A methionine on one strand of the target, a PilZ domain-containing protein from Betaproteobacteria, forms a nonpolar patch with a leucine and a phenylalanine. An N-terminal loop and several charged side chains lie nearby, and a 76-residue minibinder covers the site with two helices. All structures and binding outcomes described here come from computation, and none has been measured.

Target sequence: MVNYNKDIPAKMMALQLKDPTLLYNCYMPFLEHGGLFVPTEDVFSLGEDILLAVEIADYPKRFLPTKVVWINPARTSAHRPKGVGLAFSEHESCLQAKTLIEGELGPKLRSDRVTFTL

Starting binder: NNLRAFKVSLPDILSAKKLSDIISFLRFLAQRYKGDVELRPKKVEGGYRLSFELEVPSERIMGFVLRAIQFLIDQN

A model of the two together, with the target as the first chain:
Amino acid sequence: MVNYNKDIPAKMMALQLKDPTLLYNCYMPFLEHGGLFVPTEDVFSLGEDILLAVEIADYPKRFLPTKVVWINPARTSAHRPKGVGLAFSEHESCLQAKTLIEGELGPKLRSDRVTFTL
Amino acid sequence: NNLRAFKVSLPDILSAKKLSDIISFLRFLAQRYKGDVELRPKKVEGGYRLSFELEVPSERIMGFVLRAIQFLIDQN
Repeated sequence: MVNYNKDIPAKMMALQLKDPTLLYNCYMPFLEHGGLFVPTEDVFSLGEDILLAVEIADYPKRFLPTKVVWINPARTSAHRPKGVGLAFSEHESCLQAKTLIEGELGPKLRSDRVTFTL
Repeated sequence: NNLRAFKVSLPDILSAKKLSDIISFLRFLAQRYKGDVELRPKKVEGGYRLSFELEVPSERIMGFVLRAIQFLIDQN
């Protein structure tokens, strides 16, 4: 019985990614299962479990078990807002979200323009 | 494996979108915990009310569920 802490996220966050530019800027393709940067003023710790309620393009809201792996503690430029990067897990909802995001980005997935993270 | 059933009547009058979001969340939880969910939406003046029964492992988890539902209600 080791899944009760991993099955009970401490917080829920929301992110609406109907804007393709925002989707590109928030996506973190360099993570093992993908991930999303969430601009926020809220304070988090590395390793914190977050259930992310996300809307990708016009798809219905989905719920992604994630973990904080990146913290930008202060806005450093117009393209580097304060927020946290959330790593996707191996959960089926995260696998589906990764597929949907990468499909929506298409060729932009291989772009070298800066994002909110890298 | 040791699930407990909790019955909840939400006091809020919900829009169709918020009702759908909450139902999707409850179904996600039921699938994750491999428990039953019973959903009783009722159309009322101004929207919908939702009552539900959800099987989760503990009262602590139900506390999280209720906080998450409030978060979804508070979203735009």

From the binder's first helix, Phe25 and Phe28 share the surface formed by target Met12, Leu51, Phe63, Pro65 and His91, while Lys17 and Asp21 make salt bridges to target Glu55 and Lys61. The second helix runs along target residues 8 to 14. Each trial alters the best design so far, called the reference, and is judged against it.

Trial 1 swaps glutamine 75 to glutamate, in a binder loop where the glutamine only grazes target Ala14. The predicted effect is positive, and the variant becomes the reference. Glu75 hydrogen-bonds to target Gln16 and takes over the salt bridge to target Lys61 from binder Asp21. These links probably outweigh repulsion from target Glu55 nearby.

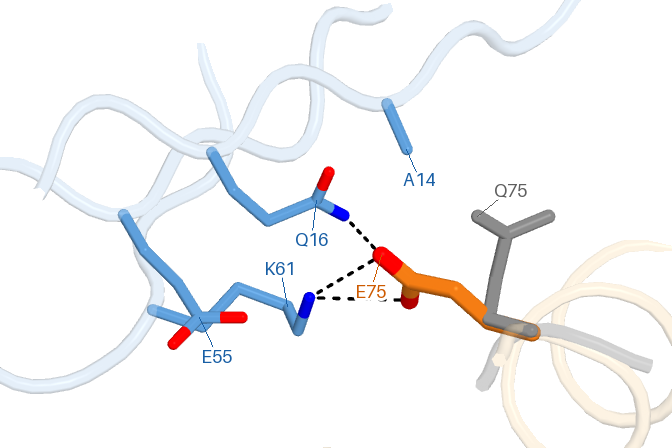
Glutamine 75 to glutamate, with the old side chain gray, the new one orange, and target Ala14, Gln16, Glu55 and Lys61 blue. Here and below, any dashes link polar atoms that lie close in one sampled model; the discussion ignores those that don't recur across predictions.

Trial 2 changes isoleucine 61 to lysine on the binder's second helix, where the isoleucine brushes target Ile8. The swap is predicted to be neutral, so the reference stays. The lysine forms a salt bridge with target Asp7, which may only repay the cost of drawing both charges away from water.

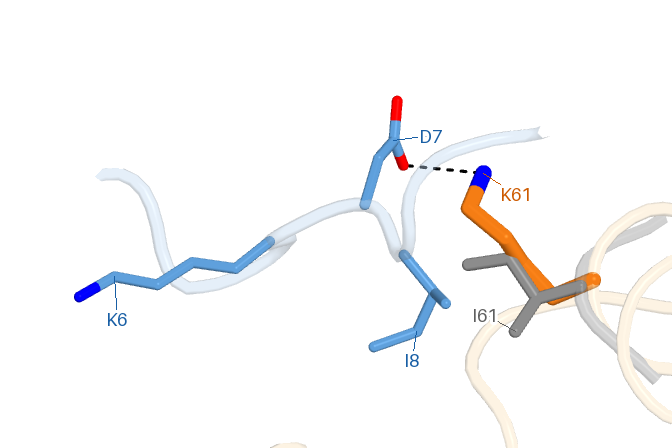
Isoleucine 61 to lysine, beside target Lys6, Asp7 and Ile8.

In trial 3, phenylalanine 25 to aspartate replaces a first-helix ring resting on target Met12 and Phe63. The predicted loss is large. No reliable bound arrangement emerges, plausibly because a short, charged side chain cannot cover this nonpolar surface and is costly to bury.

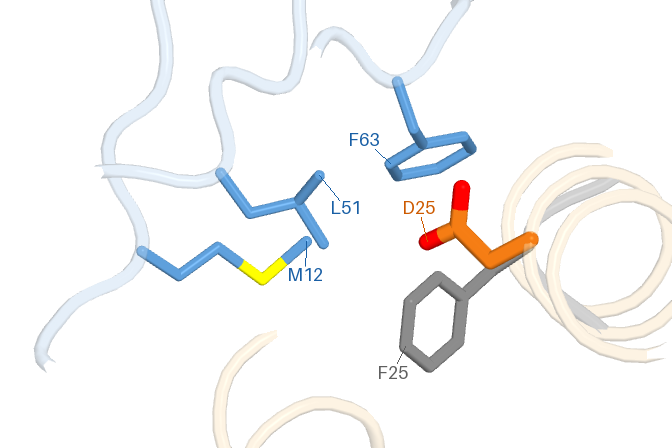
Phenylalanine 25 to aspartate, overlaid on the reference pose with target Met12, Leu51 and Phe63.

Trial 4 takes the same ring over target Met12 and Phe63 and swaps phenylalanine 25 to tryptophan. This is predicted to be strongly deleterious, and the binder's placement becomes uncertain. Aromatic character is evidently not enough, and the double ring may be too bulky for the space.

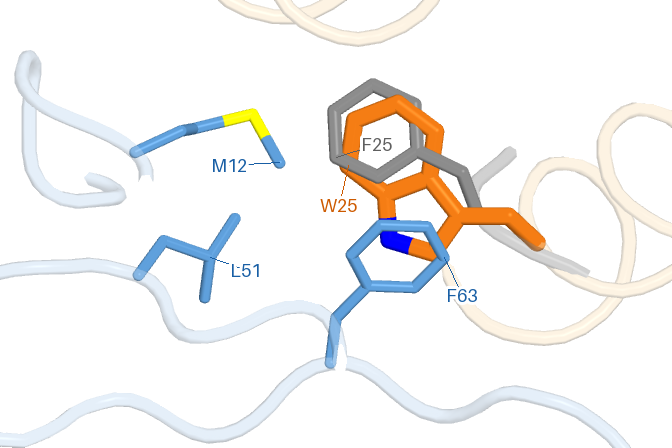
Phenylalanine 25 to tryptophan, with target Met12, Leu51 and Phe63.

One helical turn along, trial 5 changes phenylalanine 28 to valine. The phenylalanine spans target Leu51, Phe63, Pro65 and His91. A large predicted loss follows. Valine hardly reaches Phe63, and although binder Phe25 picks up Leu51, the small side chain probably leaves too much of the patch uncovered.

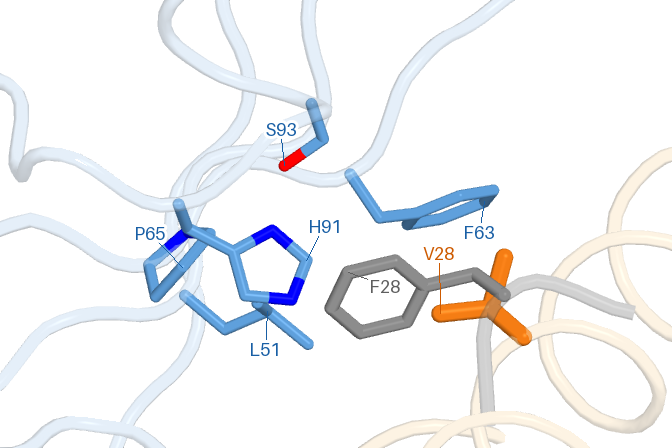
Phenylalanine 28 to valine, facing target Leu51, Phe63, Pro65 and His91.

Trial 6 pairs phenylalanine 64 to threonine with alanine 68 to phenylalanine on the second helix. The old residues touch target Pro9 and Met12, respectively. The predicted gain is large, and both swaps enter the reference. Thr64 meets target Ile8, while Phe68 stretches across Ile8, Ala10, Lys11, Met12 and Leu51. Binder Arg32 and Arg67 gain hydrogen bonds to the target backbone at Asp7 and Ala10, and binder Tyr33 settles against Ile8. The new ring may fill space that alanine leaves empty, but neither swap is tested alone, so the credit belongs to the pair.

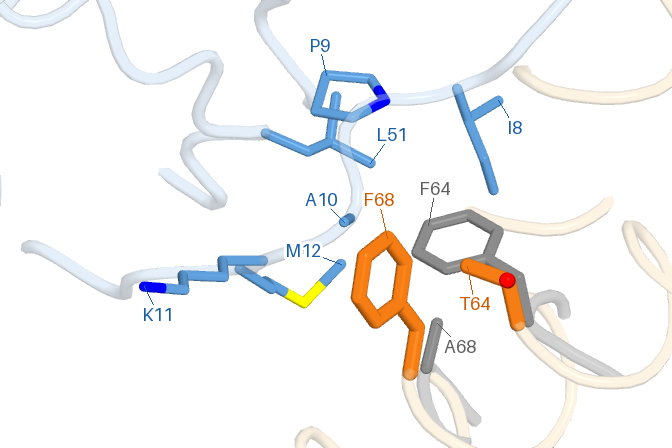
Phenylalanine 64 to threonine and alanine 68 to phenylalanine, with target Ile8 through Met12 and Leu51.

Trial 7 swaps arginine 32 to tyrosine on the first helix. The arginine lies against target Ile8 and hydrogen-bonds to the backbone of Asp7. The change is predicted to be beneficial and is carried forward. Tyrosine keeps both interactions and adds packing against target Asp7 and His91, while binder Phe28 reaches target Ser93. A rigid ring probably fits between these loops better than a flexible chain.

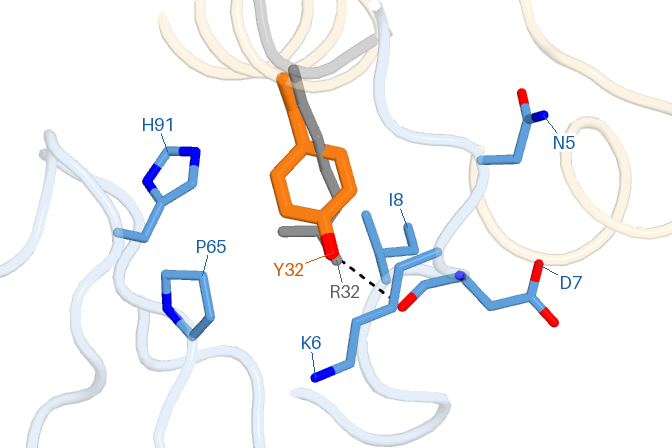
Arginine 32 to tyrosine, among target Asp7, Ile8, Pro65 and His91.

Trial 8 changes phenylalanine 25 to asparagine, at the contact with target Met12 and Phe63. The predicted effect is strongly negative, with no dependable model of the complex. Since asparagine is uncharged, a small polar group seems unsuitable here even without aspartate's charge.

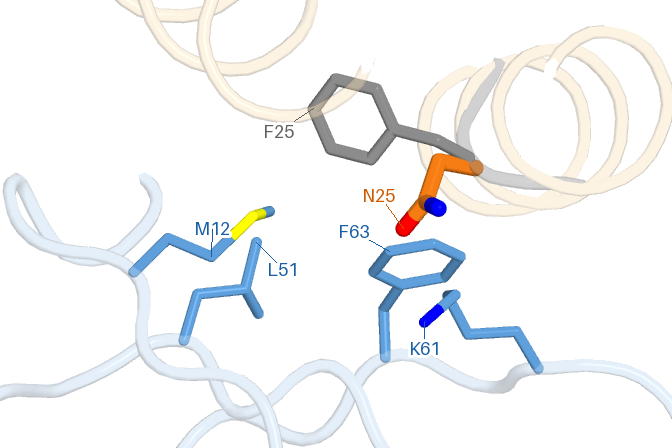
Phenylalanine 25 to asparagine, overlaid on the reference pose with target Met12, Leu51, Lys61 and Phe63.

Trial 9 combines phenylalanine 68 to methionine with phenylalanine 71 to tyrosine. The first ring touches target Ile8, Ala10 through Met12, and Leu51, and the second covers Met12 through Ala14. Together they are predicted to be neutral, and neither is kept. Both replacements retain those partners, and Tyr71 adds a hydrogen bond to the Ala14 backbone. Preserved coverage is a likely explanation, though opposing effects could also cancel.

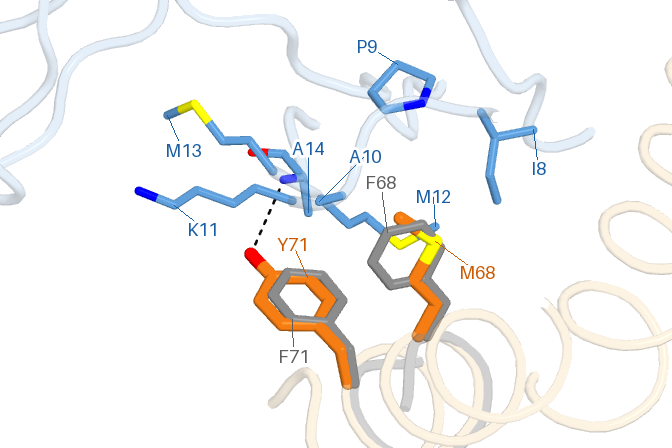
Phenylalanine 68 to methionine and phenylalanine 71 to tyrosine, along target Ile8 through Ala14.

In trial 10, phenylalanine 25 to methionine again replaces the ring on target Met12 and Phe63. There is no appreciable predicted gain or loss, and the reference stands. Methionine holds on to Phe63 but not Met12. Being nonpolar, flexible and near phenylalanine in size, it probably fits where the polar residues and tryptophan do not.

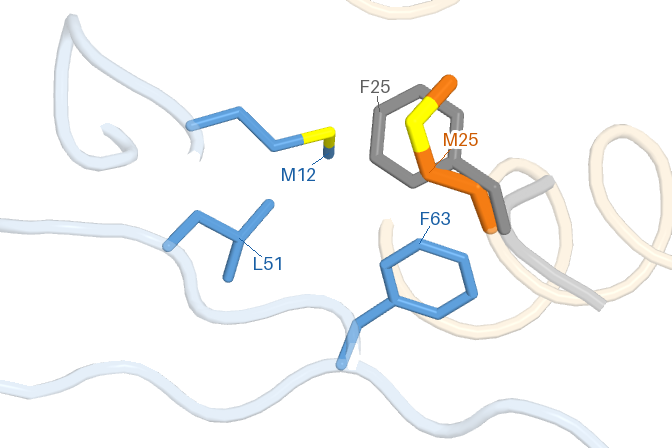
Phenylalanine 25 to methionine, with target Met12, Leu51 and Phe63.

Trial 11 swaps threonine 64 to arginine, where the threonine now only skims target Ile8 and Pro9. The predicted effect is negligible, so threonine stays. Arginine lies along target Ile8, Pro9 and Ala10 and hydrogen-bonds to the Ile8 backbone. Immobilizing so long a side chain may cost as much as these contacts return.

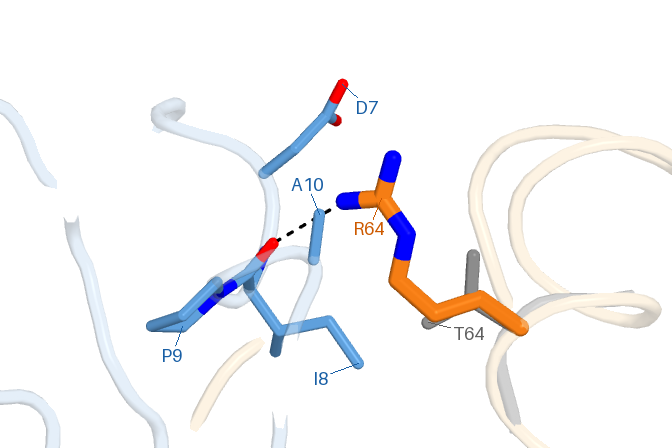
Threonine 64 to arginine, beside target Asp7 through Ala10.

Trial 12 changes aspartate 21 to methionine on the first helix. The aspartate leans on target Lys61, close to the like charge of target Glu55. The result is a large predicted loss. Methionine still touches Lys61, but binder Lys17 loses its salt bridge to Glu55 and binder Leu72 loses contact with Lys61. The aspartate may help organize this cluster of charges, even without a salt bridge of its own to the target.

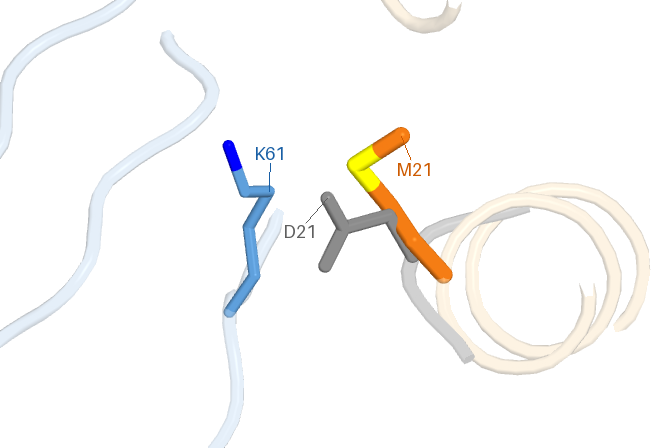
Aspartate 21 to methionine, next to target Lys61.

Trial 13 swaps leucine 72 to lysine, at a second-helix position nestled against target Met12, Lys61 and Phe63. It is predicted to be highly deleterious. That packing disappears, the new positive charge sits near target Lys61, and binder Phe71 parts from Met12. Lost nonpolar contact and repulsion probably both contribute.

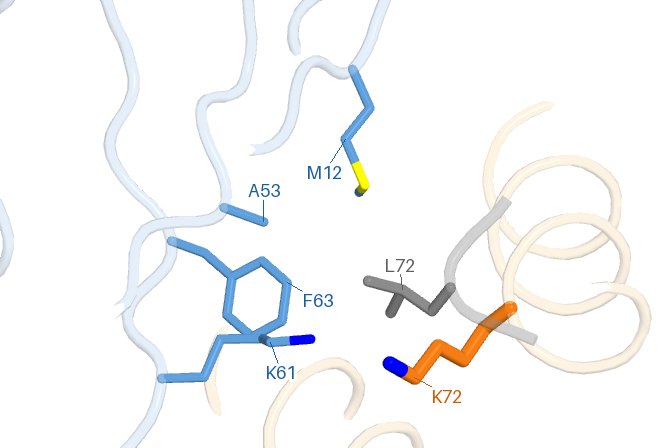
Leucine 72 to lysine, with target Met12, Ala53, Lys61 and Phe63.

In trial 14, isoleucine 61 to valine shortens a binder side chain that now rests on target Asp7. The swap is predicted to be neutral and is not retained. Valine makes only glancing contact with Asp7. Together with the lysine variant, this suggests that the position contributes little.

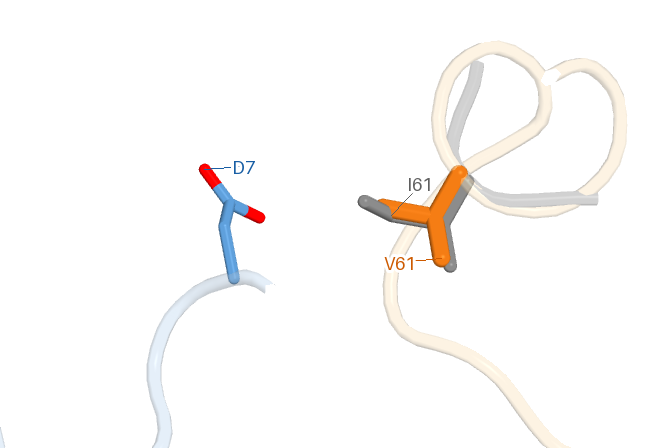
Isoleucine 61 to valine, next to target Asp7.

Trial 15 joins serine 24 to aspartate with tyrosine 32 to phenylalanine on the first helix. The serine brushes target Lys61 and Phe63, while the tyrosine contacts Asp7, Ile8 and His91 and bonds to the Asp7 backbone. The predicted effect is about nil, leaving the reference unchanged. Asp24 stays at the fringe, and Phe32 gives up the hydrogen bond but keeps the packing and adds target Lys6. The ring may matter more than its hydroxyl, although the paired swap leaves this uncertain.

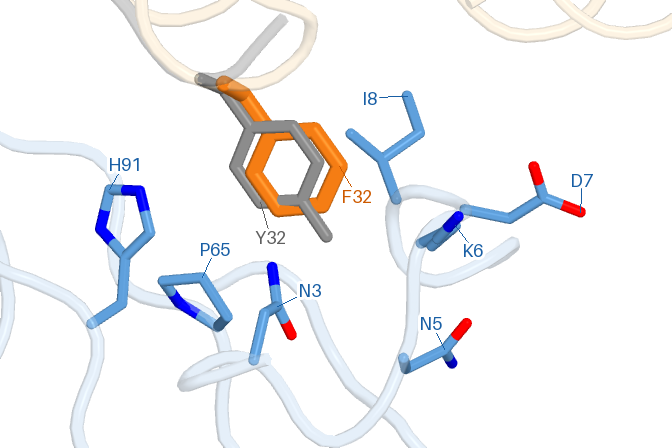
Tyrosine 32 to phenylalanine, among target Lys6, Asp7, Ile8 and His91.

Trial 16 changes phenylalanine 28 to glutamine, where the ring covers target Leu51, Phe63, Pro65, His91 and Ser93. The predicted effect is sharply negative. Glutamine keeps only Phe63, adding a hydrogen bond to its backbone, and neighboring binder residues lose interactions with target Asp7, Ile8 and Met12. As with valine, the missing broad nonpolar face is the likely cause.

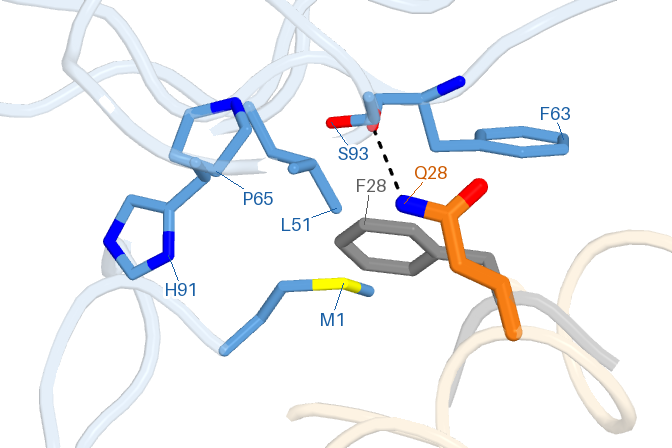
Phenylalanine 28 to glutamine, facing target Leu51, Phe63, Pro65, His91 and Ser93.

Trial 17 swaps lysine 34 to isoleucine in a binder loop, where the lysine just reaches target Asn3. The change is predicted to be neutral, and lysine remains. Isoleucine settles on target Tyr4, a contact perhaps too peripheral to matter.

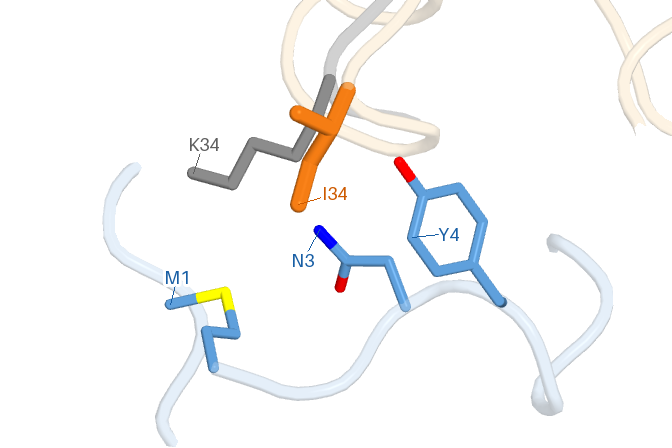
Lysine 34 to isoleucine, near target Met1, Asn3 and Tyr4.

Trial 18 combines tyrosine 32 to isoleucine with leucine 72 to aspartate. The tyrosine engages target Asp7, Ile8 and His91, and the leucine Met12, Lys61 and Phe63. The pair brings a large predicted loss. Ile32 retains only His91, while Asp72 trades its packing for a salt bridge to target Lys61. Reduced coverage probably outweighs the new charge pairing, but the share due to each swap is unknown.

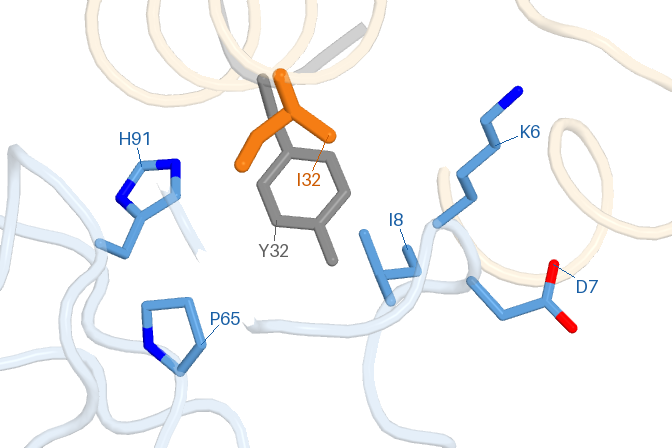
Tyrosine 32 to isoleucine, among target Asp7, Ile8, Pro65 and His91.

Trial 19 changes tyrosine 33 to tryptophan on the first helix. The tyrosine sits against target Ile8 and hydrogen-bonds to its backbone. The predicted effect is neutral, so the swap is dropped. Tryptophan still covers Ile8 and bonds to the backbone of target Lys6 instead, apparently an even exchange.

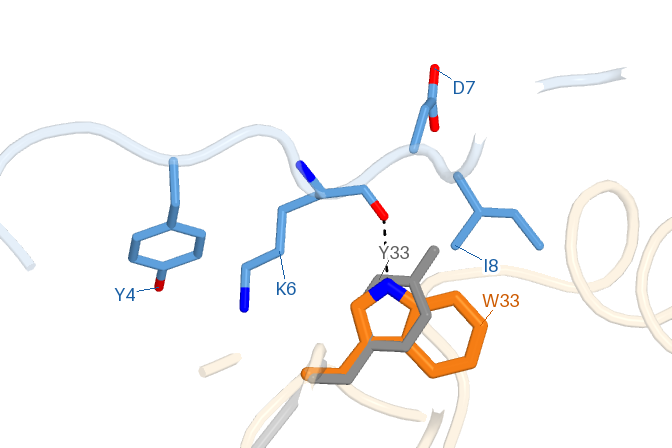
Tyrosine 33 to tryptophan, beside target Tyr4, Lys6, Asp7 and Ile8.

The best design overall is the reference from trial 7, which carries glutamine 75 to glutamate, phenylalanine 64 to threonine, alanine 68 to phenylalanine and arginine 32 to tyrosine. It shows a large predicted gain over the start, and its interface is modelled with confidence.

Final binder: NNLRAFKVSLPDILSAKKLSDIISFLRFLAQYYKGDVELRPKKVEGGYRLSFELEVPSERIMGTVLRFIQFLIDEN

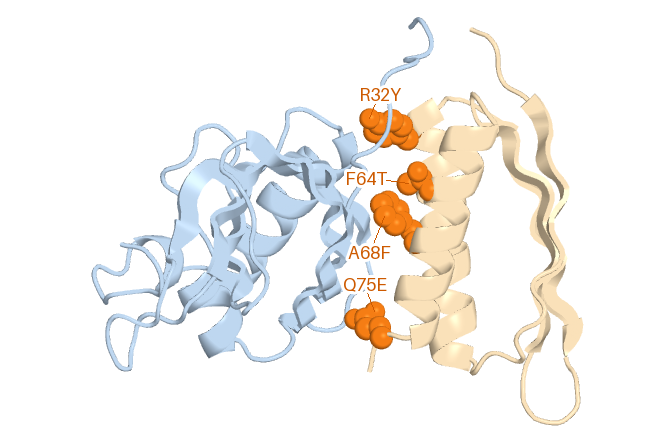
The whole final complex, with the target pale blue, the binder pale orange and the side chains that differ from the start as orange spheres.

For this target, the predictions favor a fitted nonpolar core over Met12, Leu51 and Phe63, supplied by binder positions 25, 28, 68 and 72. Position 25 takes phenylalanine or methionine, 28 prefers a broad phenylalanine ring, and 72 is best served by leucine among the residues tried. A large nonpolar side chain at 68 and an aromatic one at 71 suit the target strand around Met12, though that evidence comes from paired swaps. Around the core, the predictions favor aromatic rings at binder positions 32 and 33 against the target's N-terminal loop, and acidic residues at 21 and 75 near target Lys61.

They disfavor small polar residues or tryptophan at binder position 25, a small or polar side chain at 28, a nonpolar replacement at 21, and charge at 72, most clearly a positive one. Positions 34, 61 and 64 tolerate variation, but the extra contacts made there by single swaps bring no predicted gain.